Biochemist: The target is an acylphosphatase from Weissella: MQQAVRMNVFGRVQGVGFRWAARQLAERLNIKGYVVNKDDGSVLIEAQGEQADLRKFMAQVEIGPSNGTKVHHVMISSLEVNPEHTVFKIY

The starting binder is a nanobody: EVQLVESGGGLVQAGESLRLSCAASGSISGIDMWGWYRQPPGKQREGVAAITENNIAFYAESVKGRFAISKANAKNTVYLQMNSLRPEDTAVYYCKVLQGLDSYWGQGTQVTVSS

Predicted starting complex, target first:
């Protein structure tokens, strides 16, 4: 079953390779969507995929997808699946 | 609603081990993920380890190889085995669950590692 979520990730998450690591993780788990830095220092992810794979993606993001990241807080909300997402992009 | 109770914290010397436990009660069906977080003195909370419903575990880089997360499904309890403890592991440790998209947190247990 496909599911989609928005994740607003707060912490030491910009300038530390977070977006690159998130894309690599998404590719391994067949997660589509995108990741982008926000002006307030947080990172926004919109992610969709199979429910079990999406849960793995979310768990790794909560902990930090790469060395050097420190995730303090993640706000998660539901999204409708968008069939136009076919890859996972860095913006 | 899920209620979480942590235990196992304490004062230890560097190099020693502790095992934290977190027992869940209340409306506990449908928990998707269990996690351990910590808040070092004067710092913001950070993720330490997480385990999914199907027992896939993830660790912060600073604790890989030293900490192990596990669950006992029959007891609705998650554990954090903390080996080779260091002064920088000193923090209040919190248990968290994700049930659907709702998060529930425990009250925290203090771990203090002295040199």

Where do they meet?

Structural biologist: Along a target helix that includes Arg55, Lys56, Ala59, Glu62 and Ile63, and a neighboring stretch from Lys70 to Ser78 that is mostly strand. Numbering is sequential along each chain, not by an antibody scheme. Every structure and binding change here is computed, with nothing measured at the bench. Each variant is compared with the parent, the best design so far, which stays until a variant beats it.

Biochemist: What about Phe58Trp, in the binder's CDR2?

Structural biologist: Phe58 lies against target Lys56, Ala59 and Gln60. The mutation is predicted to be harmful. The complex cannot be placed reliably, so crowding by the larger ring is only a guess.

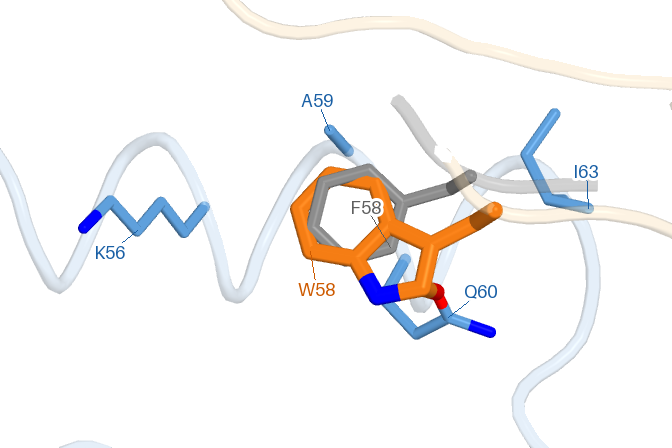
Phe58Trp with target Lys56, Ala59, Gln60 and Ile63, showing the old side chain in gray, the new in orange and the target in blue. Throughout, dashed lines are the polar contacts of just the one model drawn; the discussion ignores those that don't recur across predictions.

Biochemist: And Phe58Leu, a smaller side chain at that same helix contact?

Structural biologist: It scores far below the parent. Again no dependable binding mode emerges, so contacts cannot tell us why.

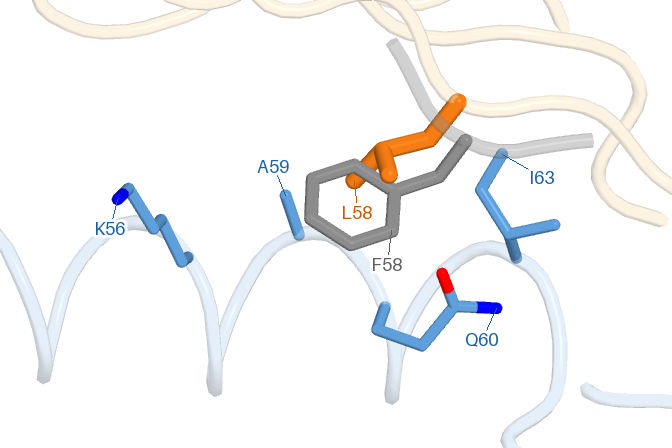
Phe58Leu with target Lys56, Ala59, Gln60 and Ile63.

Biochemist: What does Asn54Val do?

Structural biologist: Asn54, also in CDR2, has no consistent contact with the target. Predicted affinity is lower with valine. The docking is uncertain, but a nonpolar group may be ill suited to this spot.

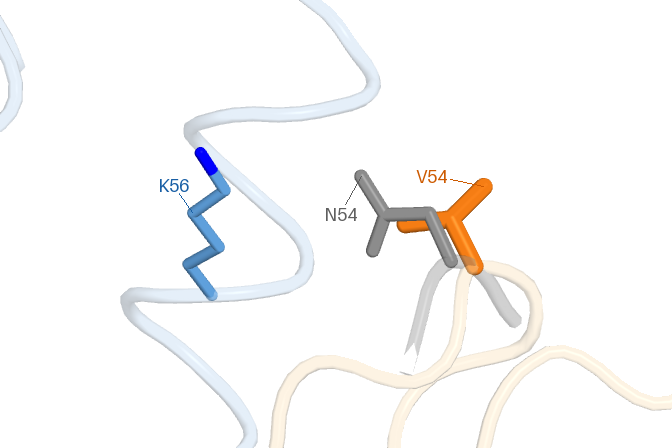
Asn54Val with target Lys56.

Biochemist: And Asn54Glu, replacing that unengaged asparagine with an acid?

Structural biologist: It is predicted to boost binding greatly, and becomes the parent. Glu54 rests against target Ala52 and Arg55 and forms a salt bridge with the arginine. Binder Thr52, Glu53 and Leu98 also gain contacts, with target Lys56, Arg55 and Met58 respectively. The charge pair probably helps seat the loops on the helix.

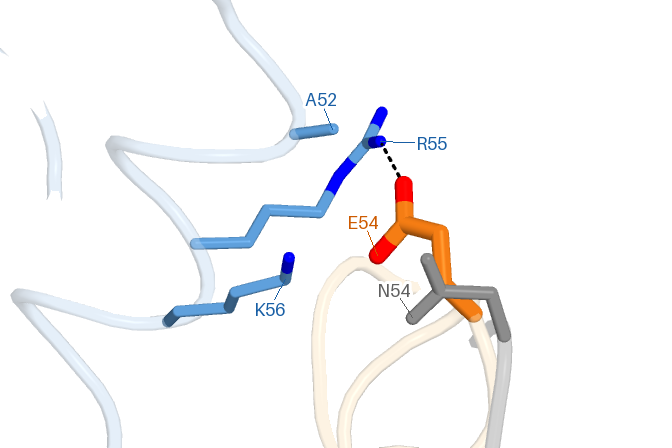
Asn54Glu with target Ala52, Arg55 and Lys56.

Biochemist: What about Glu54Ser with Leu101Asn?

Structural biologist: Glu54 holds that salt bridge, while Leu101 in CDR3 covers target Val5, Ile76, Ser77 and Ser78. The pair is predicted to be very harmful, and no reliable complex emerges. Losing the charge, the hydrophobic cover or both could be responsible.

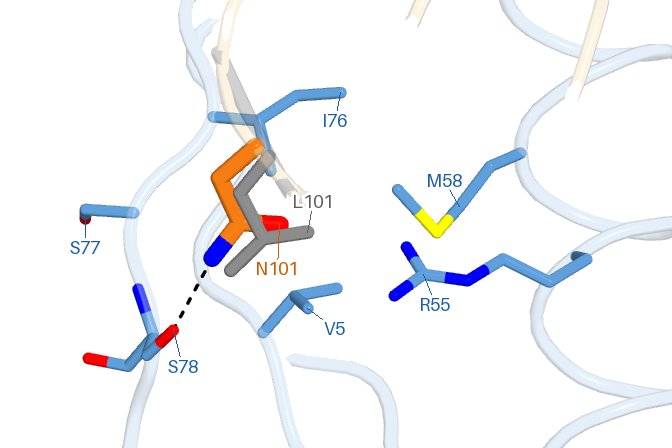
Leu101Asn with target Val5, Arg55, Met58, Ile76, Ser77 and Ser78.

Biochemist: How do Met33Phe, Tyr59Gly and Leu101Phe fare together?

Structural biologist: Met33 in CDR1 touches target Met58, Ala59 and Glu62, Tyr59 in CDR2 grazes target Ile63, and Leu101 lies on the strands. The set is predicted to be harmless but no better, so the parent stays. Phe33 keeps methionine's partners, Gly59 remains marginal, and Phe101 loses only target Ser77. Binder Ile56 settles against target Lys56. Positions 33 and 101 seem to have room for rings.

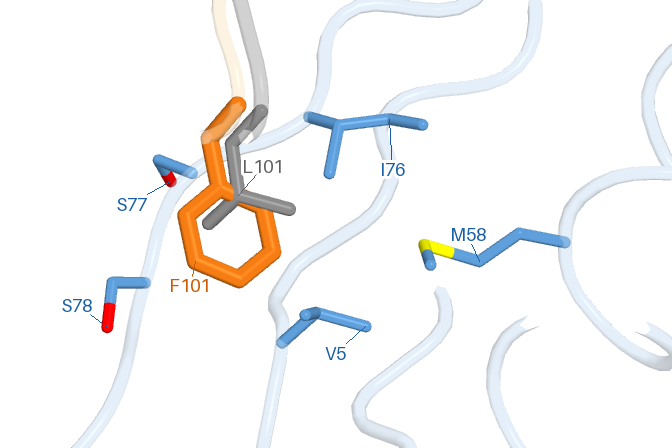
Leu101Phe with target Val5, Met58, Ile76, Ser77 and Ser78.

Biochemist: And Glu54Arg with Leu98Asn?

Structural biologist: Glu54 pairs with target Arg55, and Leu98 in CDR3 contacts target Met58 and Ile76. Predicted affinity is much lower. There is no trustworthy structure, but arginine might repel Arg55, and asparagine is a poor match for two greasy side chains.

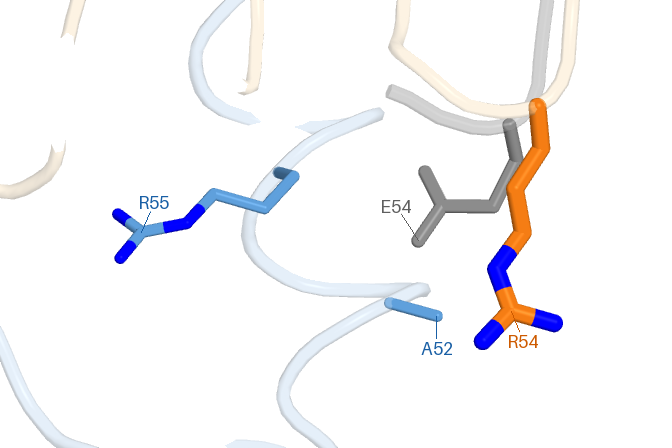
Glu54Arg with target Ala52 and Arg55.

Biochemist: What happens with Gly30Asn and Ile56Thr?

Structural biologist: Gly30 in CDR1 makes no steady contact, and Ile56 in CDR2 only brushes target Lys56. This variant scores above the parent and replaces it. Thr56 sits against Lys56, while Asn30 stays unengaged. In the binder's framework, Arg45 gains a hydrogen bond to the backbone of target His72, as Gln44 lets go of that residue. Threonine may be the better neighbor for a lysine, though neither mutation is isolated.

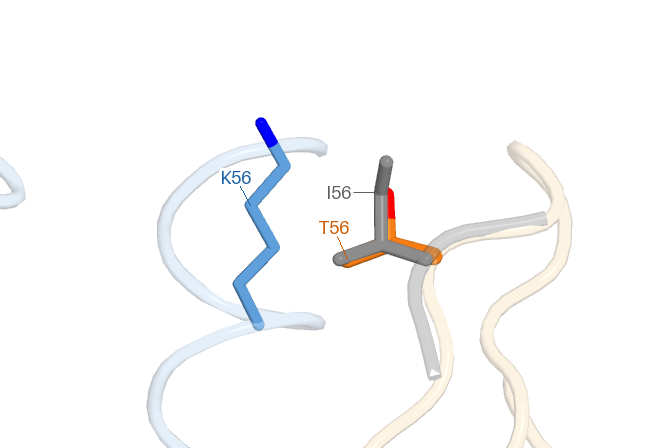
Ile56Thr with target Lys56.

Biochemist: What about Phe58Val on this parent?

Structural biologist: Phe58 still meets target Lys56, Ala59 and Gln60. The mutation is predicted to be harmless, without a gain, and is not kept. Val58 touches target Gln60 and Ile63 instead, and binder Thr52 loses target Lys56. So the ring appears dispensable here. Leucine's different result came on an earlier parent, and the contacts do not explain it.

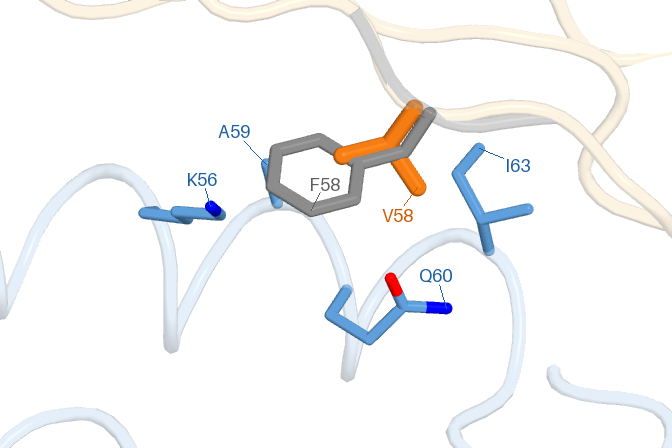
Phe58Val with target Lys56, Ala59, Gln60 and Ile63.

Biochemist: And Ala50Leu with Thr52Trp?

Structural biologist: In CDR2, Ala50 touches target Ile63, and Thr52 touches target Arg55 and Lys56. The pair is predicted to diminish binding sharply. The model finds no convincing arrangement, perhaps because one or both larger side chains push the helix away.

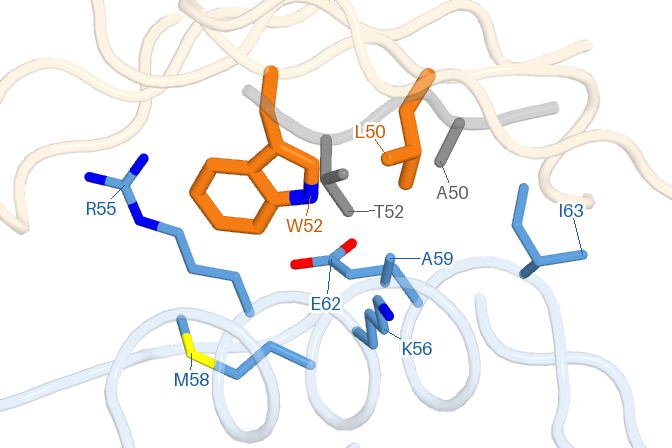
Thr52Trp and Ala50Leu with target Arg55, Lys56, Met58, Ala59, Glu62 and Ile63.

Biochemist: How about Thr52Ile, Thr56Phe and Leu98Ser?

Structural biologist: Both threonines meet target Lys56, Thr52 also meets Arg55, and Leu98 covers target Met58 and Ile76. The variant scores far below the parent. Ile52 and Phe56 keep their partners, but Ser98 has none. Binder Met33 loses target Met58 and Glu62, and binder Arg45 loses its hydrogen bond. Uncovering the hydrophobic patch is a plausible cause, although the other mutations may contribute.

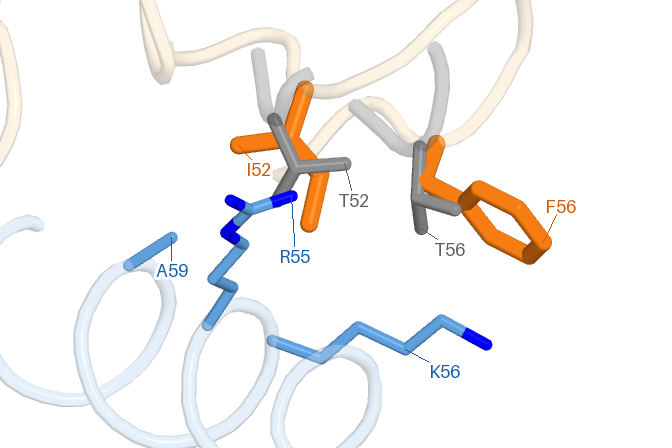
Thr52Ile and Thr56Phe with target Arg55, Lys56 and Ala59.

Biochemist: What of Phe58Asp with Leu101Tyr?

Structural biologist: Phe58 spans target Lys56, Ala59 and Gln60, and Leu101 spans target Val5 and Ile76 through Ser78. Predicted affinity is far lower. Tyr101 keeps leucine's partners, whereas Asp58 retains only Gln60, now with a hydrogen bond. That bond may not repay the cost of stripping water from a charged group, but tyrosine's share is unknown.

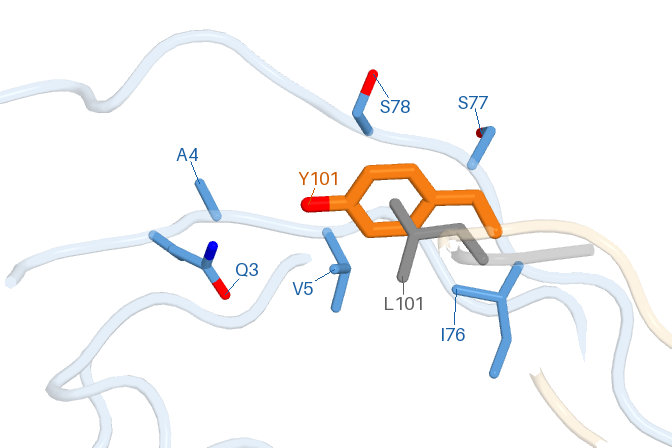
Leu101Tyr with target Gln3, Ala4, Val5, Ile76, Ser77 and Ser78.

Biochemist: And Glu54Ile by itself?

Structural biologist: Glu54 contacts target Ala52 and pairs with Arg55. The mutation is predicted to be very harmful. Ile54 merely skims target Ala52 and Lys56. Binder Glu53 also loses its own salt bridge to Arg55, and binder Met33 and Leu98 come off target Met58. This suggests that Glu54 steadies the interface well beyond its own contacts.

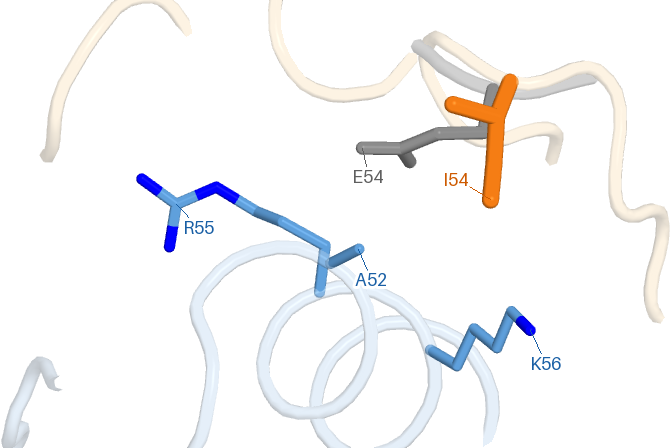
Glu54Ile with target Ala52, Arg55 and Lys56.

Biochemist: What does Met33Tyr do?

Structural biologist: Met33 lies against target Met58, Ala59 and Glu62. The variant scores level with the parent, which stays. Tyr33 keeps those partners and hydrogen-bonds to Glu62, and binder Leu101 reaches target Met58, but binder Glu53 loses its salt bridge. The gains and the loss may cancel.

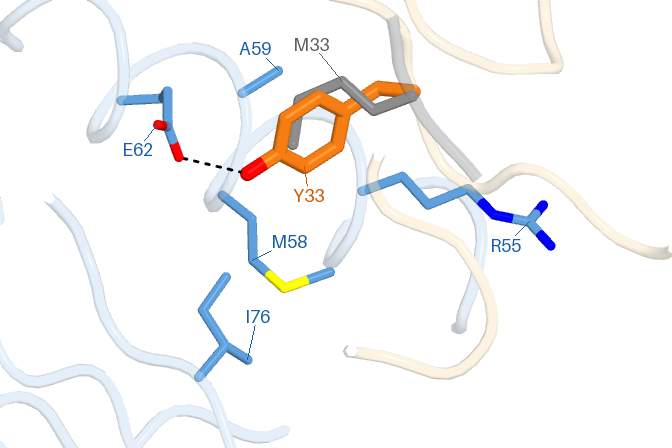
Met33Tyr with target Arg55, Met58, Ala59, Glu62 and Ile76.

Biochemist: And Phe58Met with Leu101Gln?

Structural biologist: These replace the ring on the target helix and the leucine on its strands. They are predicted to diminish binding. Met58 in the binder keeps phenylalanine's partners. Gln101 still touches target Ser77 and hydrogen-bonds to Ser78, but leaves Val5 and Ile76. Lost hydrophobic contact may outweigh that bond, though the methionine could matter too.

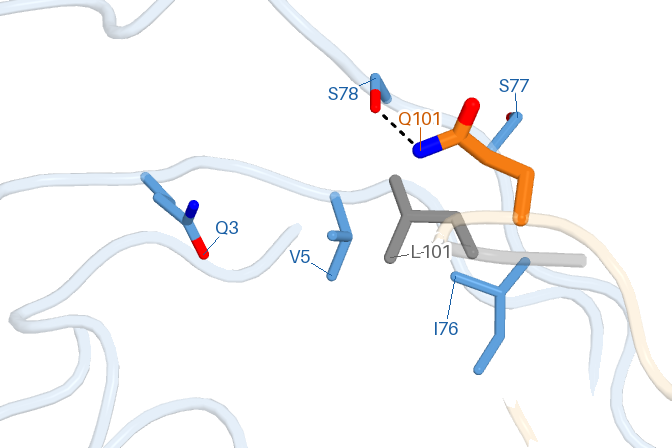
Leu101Gln with target Gln3, Val5, Ile76, Ser77 and Ser78.

Biochemist: What about Glu54Gly, Phe58Tyr and Tyr59Lys?

Structural biologist: Glu54 pairs with target Arg55, Phe58 lies on the helix, and Tyr59 is just within reach of target Ile63. Predicted affinity is much lower. Tyr58 adds contact with Ile63 and a hydrogen bond to the backbone of target Lys56, and Lys59 stays peripheral. Gly54, however, holds nothing, and binder Met33, Arg45 and Thr52 each lose a contact. Given the isoleucine result, the missing glutamate is the likeliest cause.

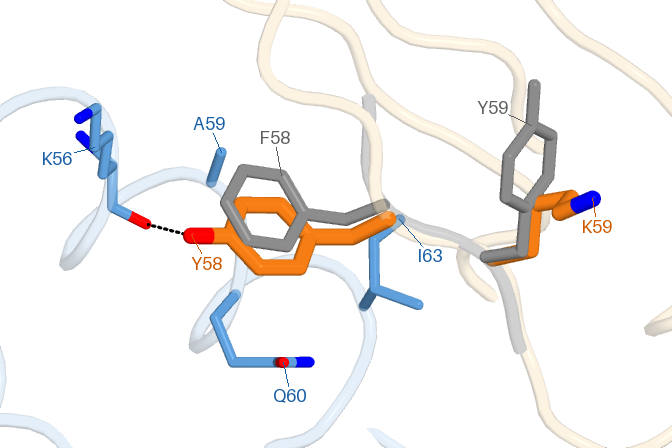
Phe58Tyr and Tyr59Lys with target Lys56, Ala59, Gln60 and Ile63.

Biochemist: How do Met33Ile, Glu53Leu and Ser103Asn fare?

Structural biologist: Met33 touches target Met58, Ala59 and Glu62, Glu53 in CDR2 forms a salt bridge with target Arg55, and Ser103 in CDR3 grazes target Val74. The set is predicted to be helpful and becomes the parent. Ile33 trades Glu62 for Arg55, Leu53 leans on Arg55 without a charge, and Asn103 hydrogen-bonds to the backbone of Val74. Binder Leu101 loses target Val5. With Asp32 and Glu54 already pairing with the arginine, another acid may be unnecessary, but no single mutation can take the credit.

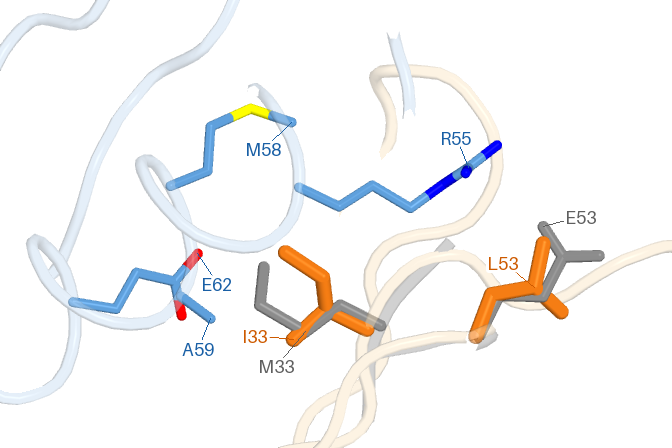
Met33Ile and Glu53Leu with target Arg55, Met58, Ala59 and Glu62.

Biochemist: And Ile33Ser with Leu98Val?

Structural biologist: Ile33 covers target Arg55, Met58 and Ala59, and Leu98 covers target Met58 and Ile76. The variant scores far below the parent. Neither replacement keeps a steady contact, and the hydrogen bonds from binder Arg45 and Asn103 disappear. The shorter side chains probably cannot reach the patch around target Met58.

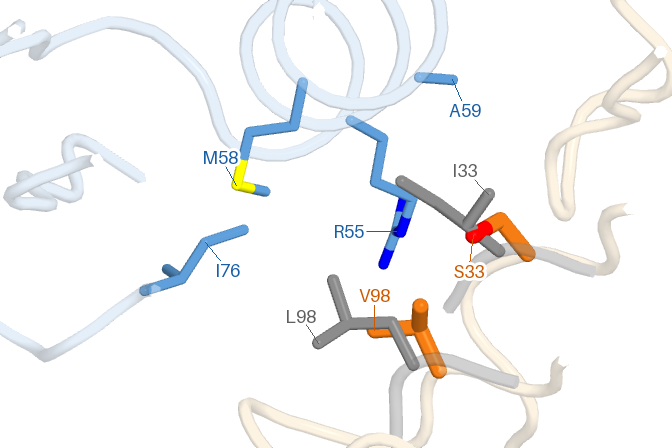
Ile33Ser and Leu98Val with target Arg55, Met58, Ala59 and Ile76.

Biochemist: Which design comes out best overall?

Structural biologist: The one carrying Gly30Asn, Met33Ile, Glu53Leu, Asn54Glu, Ile56Thr and Ser103Asn. Its interface is modelled with confidence, and its predicted affinity is far higher than the starting nanobody's: EVQLVESGGGLVQAGESLRLSCAASGSISNIDIWGWYRQPPGKQREGVAAITLENTAFYAESVKGRFAISKANAKNTVYLQMNSLRPEDTAVYYCKVLQGLDNYWGQGTQVTVSS

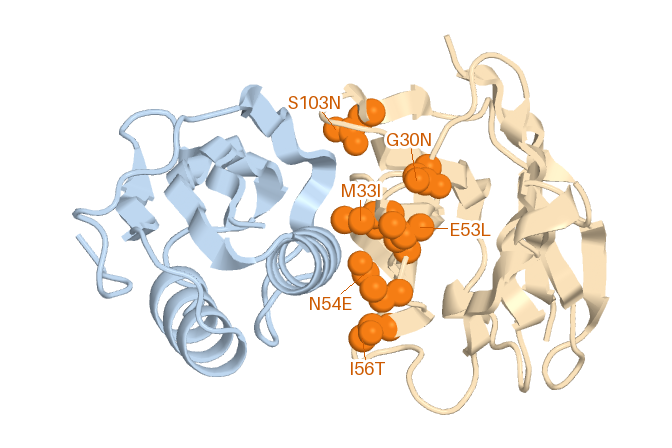
The whole final complex, with the target in pale blue, the binder in pale orange and side chains that differ from the start as orange spheres.

Biochemist: So what does this target want from a binder?

Structural biologist: The predictions most clearly favor glutamate at binder position 54, paired with target Arg55. They also favor sizeable hydrophobic side chains at 33 and 98, over target Met58 and Ile76, and leucine or phenylalanine at 101 on the strands, though that evidence comes mostly from combined mutations. At 58, phenylalanine works in the models and valine can match it, but hydrophobicity alone is no guarantee.

The best design also has Thr56 against target Lys56, and backbone hydrogen bonds from Arg45 and Asn103 to target His72 and Val74. It retains binder Asp32, Glu46 and Lys96 in salt bridges with target Arg55, Lys70 and Glu62, and binder Tyr37 bonded to Glu62, none of them tested by mutation.

The predictions argue against removing the acid at 54, shrinking 33 and 98 together, enlarging 50 and 52 together, or giving up nonpolar contact at 58 or 101 for a hydrogen bond.